Designing a minibinder against a Borreliella DnaB-like helicase domain protein

The target is a DnaB-like helicase N-terminal domain-containing protein from Borreliella, and the sequence used may be a single domain of it.

Target sequence: MQIAVNNKNIGKKYILSNRDSENIVIGSLLNNTAQIEKVLLYLSPEDFDFDVNRKIFSCMVNLHQKGVSIDPIIVLDALVKNNKSNRPFFDFEVREYVDTISTYATVDTVVETHCNIIRDCSMRRTVIGMVDDIARLATDGSVGLETLFDNVQNRVNLIEN

Starting binder, with 93 residues and four helices: SDAALFLLGYAELREAHPVNDDGLSPEEREERARMRRIPAIEYRIAQGEDSIDPEELAALRADYAALAPDKSDAEVDELIADVRRELREFARQ

Backbone model:
């Protein structure tokens, strides 16, 4: 479910998603890869709302877990190899995306602030998803009330942990 | 694979960030311009646009041919058909 946005509520649009914060974190990692351990304290790939940023971060995490150096050339190579396409200019698109994102890089102390923004957005999207799931369960006549209430409690517990 | 997700992300990012071609020769600028026009048309197919204006399709073909001078006209046509099929399949998801 997406929250409807109009001109009077433009500021609330960024409560659930923030592309600039995502670009800043990804770009800062591309320019200073030593930050990956610190960023992993706050974020996992699913916290990124934009698909390309999620795929780039997931690629970085995978390379880091294998002990491979994370740099733009290695990340670019992995992204291209993992996503086969008949489009002959796919590599050019990935390179230009990475180059543009790298211009968002900022100082290390500000990167943590953006990690918190991304995490907060991600948690709020999880709450929205939970509300949708509960509504579907509540309207399903095959689901008994005890099962419904157990599901609600379990979902609340998952968020608090 | 979801390679077309990169096309969508690229097109959206490019709209927000004007390109800087400072320091490029006229030939380099033309090559880059062709390489950027192709994704712009392909993006529309990936978004589910069912048909491309014949004039735009001819322009796409001309850009592909210019960037692959060692391919025959038939090979360029086949490449474009393969790309359109891939992007239409993505759009149906």

The site combines a helical surface with a loop. The target's helices present hydrophobic Val52, Leu79, Phe90, Val94 and Tyr97 among charged Arg19, Asp51, Lys55, Glu93 and Glu96, while its loop offers Ser85, Asn86, Arg87, Pro88 and Phe89.

Every structure here, and every gain, loss or tie, is computed rather than measured. Each trial mutates the incumbent, the best binder so far. Mutated residues belong to the binder, and the partners they touch belong to the target.

Trial 1 makes Y10R, L13Y and R36F. In helix 1, Tyr10 hydrogen-bonds to Glu96 and Leu13 rests against Tyr97 and Thr100; in helix 2, Arg36 forms a salt bridge with Glu96. The variant ranks far worse. It has no reliable pose, though replacing two partners of Glu96 at once may contribute.

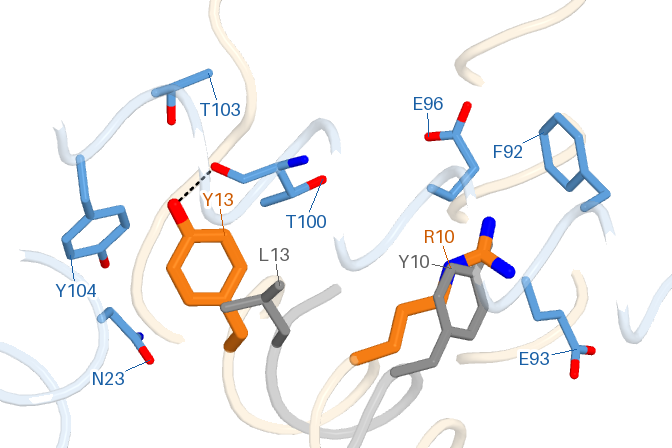
L13Y and Y10R near target Glu93, Glu96 and Thr100, with old side chains gray, new ones orange and target residues blue. Throughout, dashed lines are the polar contacts of just the one model drawn; the text goes by what most predictions agree on, which may be fewer bonds.

Trial 2 makes A3S, L5I and P39N. Ala3 touches Asn83, Ser85 and Phe90, Leu5 touches Asp51 and Lys55, and Pro39 in helix 2 meets Glu93. The modelled interface improves, and all three mutations are carried forward. Ser3 hydrogen-bonds to Ser85 and Arg87, Ile5 reaches Val52, and Asn39 stays against Glu93. A small hydroxyl plausibly suits the polar loop, and a branched hydrocarbon the valine, but their contributions cannot be separated.

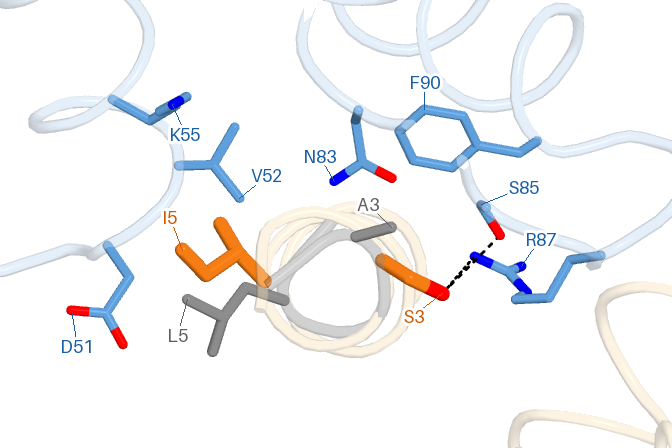
A3S and L5I near target Asp51, Val52, Ser85 and Arg87.

Trial 3 combines R14M, R32N and L79H. Arg14 pairs with Glu96, Arg32 lies against Phe92, and the binder's Leu79, in helix 4, touches Asn86. This comes out far behind in the prediction. Met14 meets Thr100, Asn32 makes little contact, and His79 shifts to Pro88. Losing positive charge beside Glu96 is a likely cost.

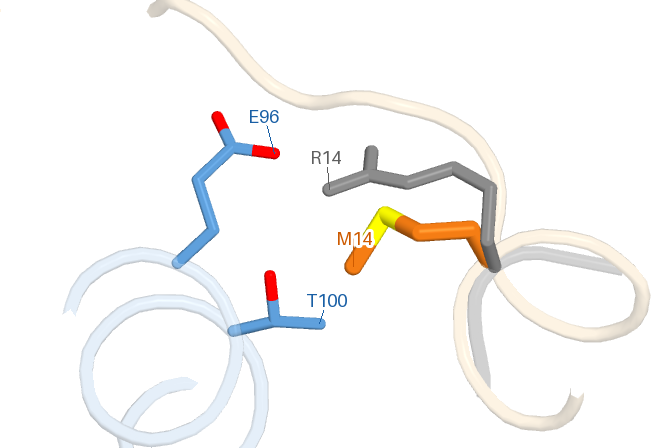
R14M beside target Glu96 and Thr100.

Trial 4 introduces L7H, L13N and L79T. Leu7 contacts Arg87 and Glu93, Leu13 covers Tyr97 and Thr100, and binder Leu79 meets Asn86. The design ranks far worse and cannot be placed with confidence. Exchanging three leucines for polar residues probably sacrifices hydrophobic burial.

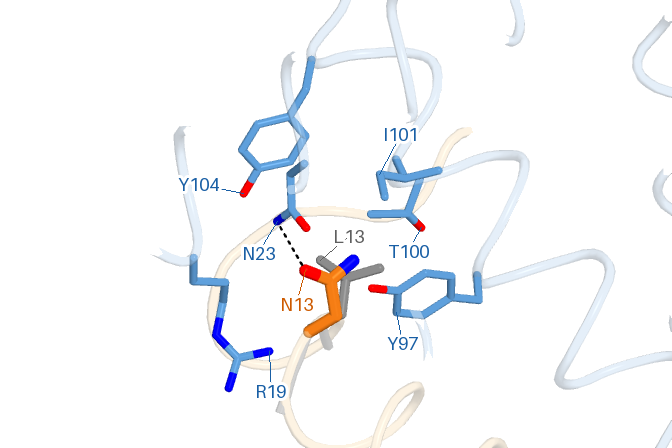
L13N among target Tyr97, Thr100 and Tyr104.

Trial 5 tries F6A, L7F and R32Q. Phe6 nestles among target Val52, Leu79, Phe90, Val94 and Tyr97, while Leu7 lies against Arg87 and Arg32 against Phe92. The set is predicted to weaken binding greatly. No dependable pose emerges, but alanine would presumably leave the hydrophobic pocket largely empty.

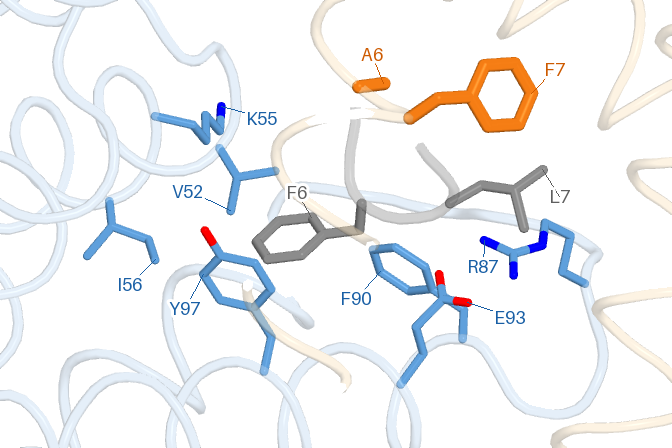
F6A and L7F, laid onto the earlier design's pose, near target Val52, Arg87 and Phe90.

Trial 6 makes F6H, Y10R and E42D. Phe6 occupies that pocket, Tyr10 bonds to Glu96, and Glu42 in helix 2 forms a salt bridge with Arg87. The variant falls far behind in the prediction, its placement uncertain. Polar histidine may suit the pocket poorly, although either other mutation could matter too.

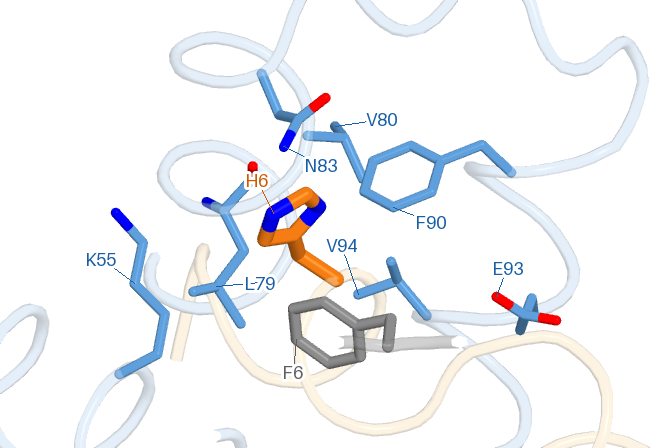
F6H, laid onto the earlier design's pose, near target Leu79, Phe90 and Val94.

Trial 7 brings S3A, M35K and E42F. Ser3 bonds to the target loop, Met35 lies against Phe89 and Phe92, and Glu42 pairs with Arg87. The modelled interface deteriorates. Ala3 keeps only the backbone hydrogen bond, Lys35 retains both aromatic neighbours, and Phe42 touches Arg87 without a salt bridge. The lost polar interactions probably contribute.

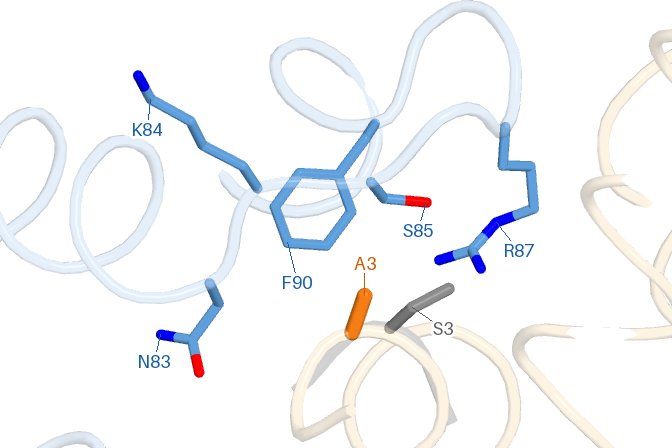
S3A beside target Ser85 and Arg87.

Trial 8 combines E12D, R34G and D82Q. Glu12 pairs with Arg19, Arg34 leans on Phe89, and Asp82 grazes Asn86. The ranking is essentially unchanged, so the incumbent stays. Asp12 preserves the salt bridge, Gly34 loses contact, and Gln82 remains peripheral. Position 12 seems to tolerate a shorter acid.

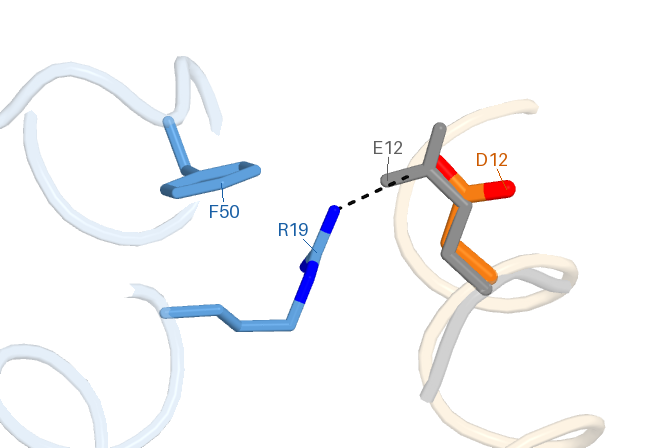
E12D near target Arg19 and Phe50.

Trial 9 makes D2E, R34K and N39A. Asp2, in the opening loop, pairs with Lys55, Arg34 touches Phe89, and Asn39 meets Glu93. The result ranks far worse. Glu2 keeps its salt bridge, but Lys34 disengages and Ala39 only brushes Glu93. These modest changes do not readily explain so large a drop.

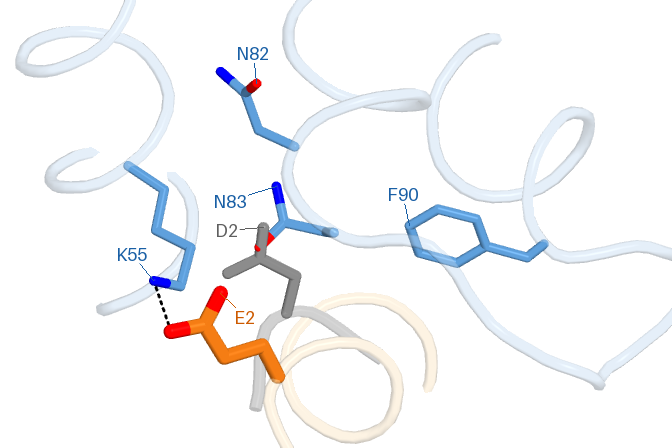
D2E near target Lys55 and Asn83.

Trial 10 introduces G9A, I38V and F90Y. Gly9 in helix 1 scarcely reaches Arg19, Val52 and Tyr97, Ile38 contacts Phe89, and the binder's Phe90 touches Asp51. The variant comes out ahead in the prediction and becomes the incumbent. Ala9 sits against Val52 and Tyr97, Val38 retains Phe89, and Tyr90 has no lasting contact. Alanine's methyl may fill a small gap and stabilize the helix, though its effect is not isolated.

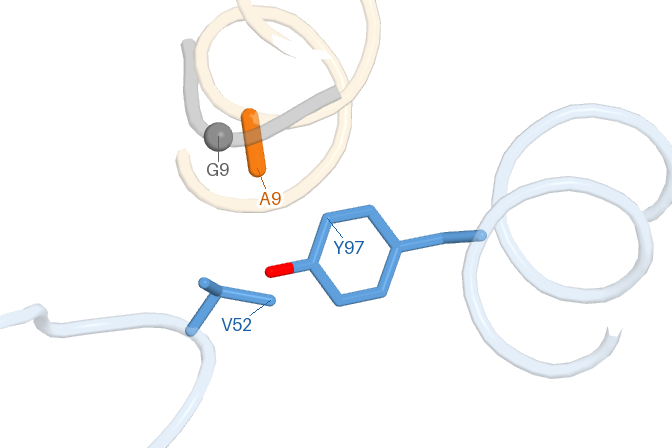
G9A beside target Val52 and Tyr97.

Trial 11 tries S1W, L7D and A9M. Ser1 has no regular partner, Leu7 lies along Arg87, and Ala9 meets Val52 and Tyr97. Together they are predicted to weaken binding. Yet Trp1 gains partners including Lys55, Asp7 pairs with Arg87, and Met9 reaches Phe50. Asp7 also approaches the like-charged Glu93, while binder Asp2 and Ser3 lose their bonds to Lys55 and Ser85. These costs may outweigh the added contact.

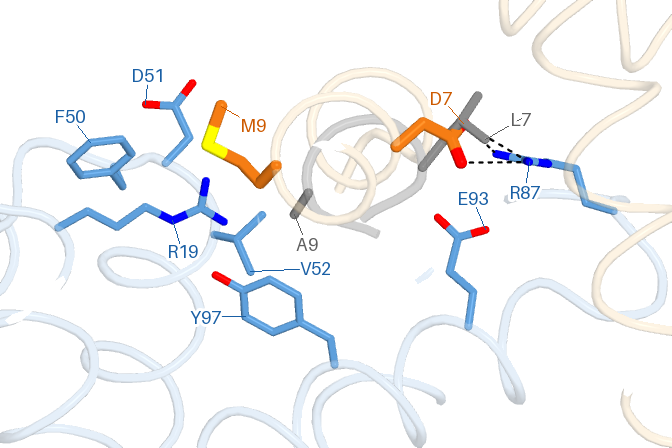
A9M and L7D near target Phe50, Val52, Arg87 and Glu93.

Trial 12 makes R34K, E42D and L67Y. Arg34 touches Phe89, Glu42 pairs with Arg87, and Leu67 in helix 3 covers Pro88 and Phe89. The modelled interface deteriorates sharply. Lys34 keeps its contact, Asp42 keeps the salt bridge but no longer lies against Arg87, and Tyr67 loses Phe89. A looser fit around the loop is a possible cause.

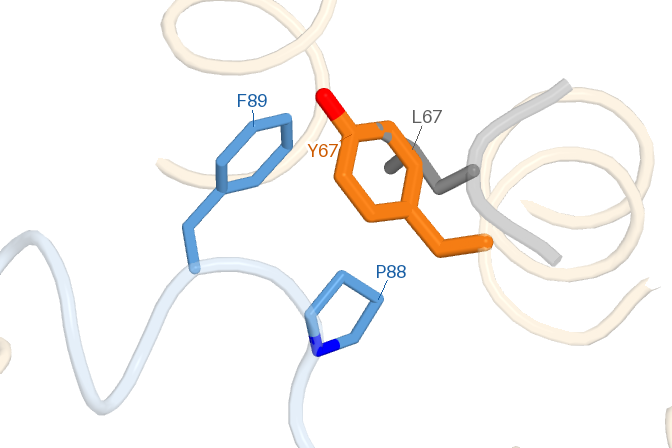
L67Y beside target Pro88 and Phe89.

Trial 13 combines V38L, E42D and E86K. Val38 meets Phe89, Glu42 engages Arg87, and Glu86 in helix 4 hydrogen-bonds to Ser85 and the Asn86 backbone. This ranks far worse. Leu38 still touches Phe89, Asp42 again keeps only the salt bridge, and Lys86 loses the hydrogen bonds. Every variant with E42D fares badly, suggesting that glutamate's reach matters, but other mutations always accompany it.

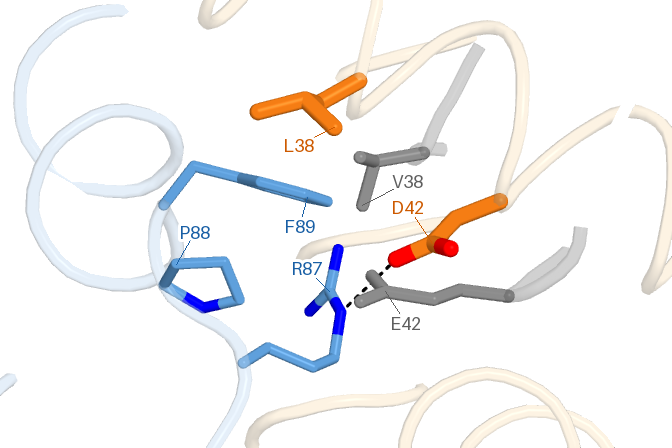
E42D and V38L near target Arg87, Pro88 and Phe89.

Trial 14 brings F6L, E15A and N39L. Phe6 fills its pocket, Glu15 has no stable partner, and Asn39 now hydrogen-bonds to Glu93. The design comes out behind in the prediction. Leu6 retains only target Phe90, Ala15 stays unengaged, and Leu39 trades the hydrogen bond for packing against Phe89, Phe92 and Glu93. An underfilled pocket and the missing bond are both plausible reasons.

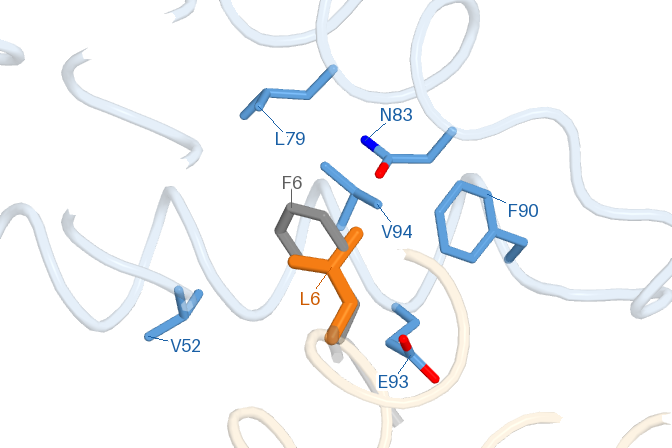
F6L among target Val52, Leu79, Phe90 and Val94.

Trial 15 makes E15L, Y64I and D82Q. Glu15 lacks a partner, Tyr64 in helix 3 touches Pro88, and Asp82 touches Asn86. The variant ranks worse. The new residues show the same contacts as the old, which leaves the decline unexplained.

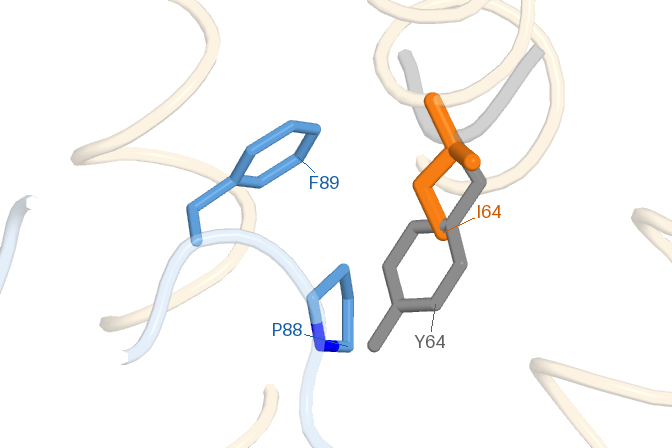
Y64I near target Pro88 and Phe89, with the old binder laid onto the new pose.

Trial 16 introduces F6I, E12P and D82S. Phe6 sits in the pocket, Glu12 pairs with Arg19, and Asp82 meets Asn86. The mutations are predicted to weaken binding. Ile6 touches target Phe90, Glu93 and Val94 but misses Val52 and Leu79, Pro12 loses the salt bridge, and Ser82 only grazes Asn86. Isoleucine probably cannot span the pocket, and proline may also distort helix 1.

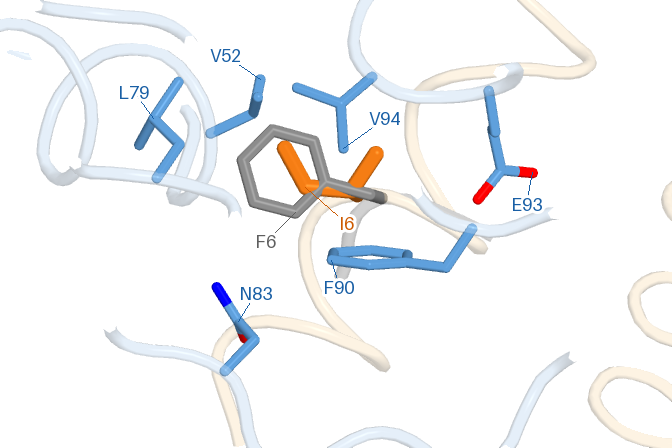
F6I near target Val52, Leu79, Phe90 and Val94.

The best design is the incumbent from trial 10. It carries A3S, L5I, G9A, I38V, P39N and F90Y, and ranks far better than the start, with a confidently predicted interface.

Final sequence: SDSAIFLLAYAELREAHPVNDDGLSPEEREERARMRRVNAIEYRIAQGEDSIDPEELAALRADYAALAPDKSDAEVDELIADVRRELREYARQ

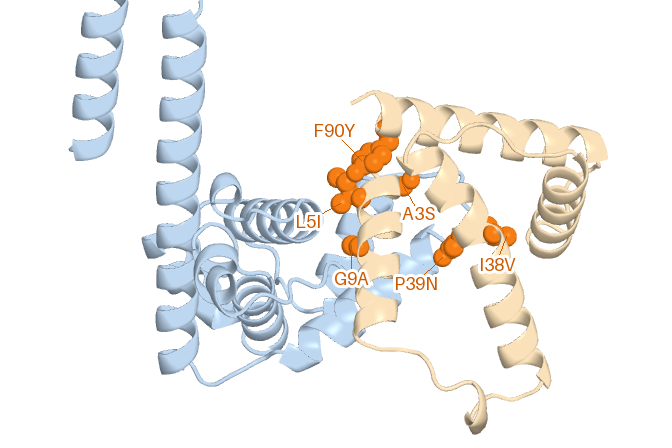
The final complex, with the target pale blue, the binder pale orange and side chains that differ from the start as orange spheres.

The predictions favor a binder whose first helix lays hydrophobic side chains on the target's helices: Phe6 in the pocket, Ile5 and a small Ala9 by Val52, and Leu13 on Tyr97. Around these, they favor complementary polar groups, with binder Asp2 facing Lys55, an acid at position 12 facing Arg19, Asn39 bonding to Glu93, and Tyr10, Arg14 and Arg32 meeting Glu96. At the target loop, the preferred design offers hydrogen bonds from Ser3 and Glu86, holds Arg87 with Leu7 and Glu42, and covers Phe89 with Met35, Val38 and Leu67.

Because the mutations come in groups, each preference is an inference. With that caution, the predictions argue against smaller or polar residues at position 6, polar replacements for Leu7 and Leu13, removing the partners of target Glu96, shortening binder Glu42, and reversing the charge at position 86.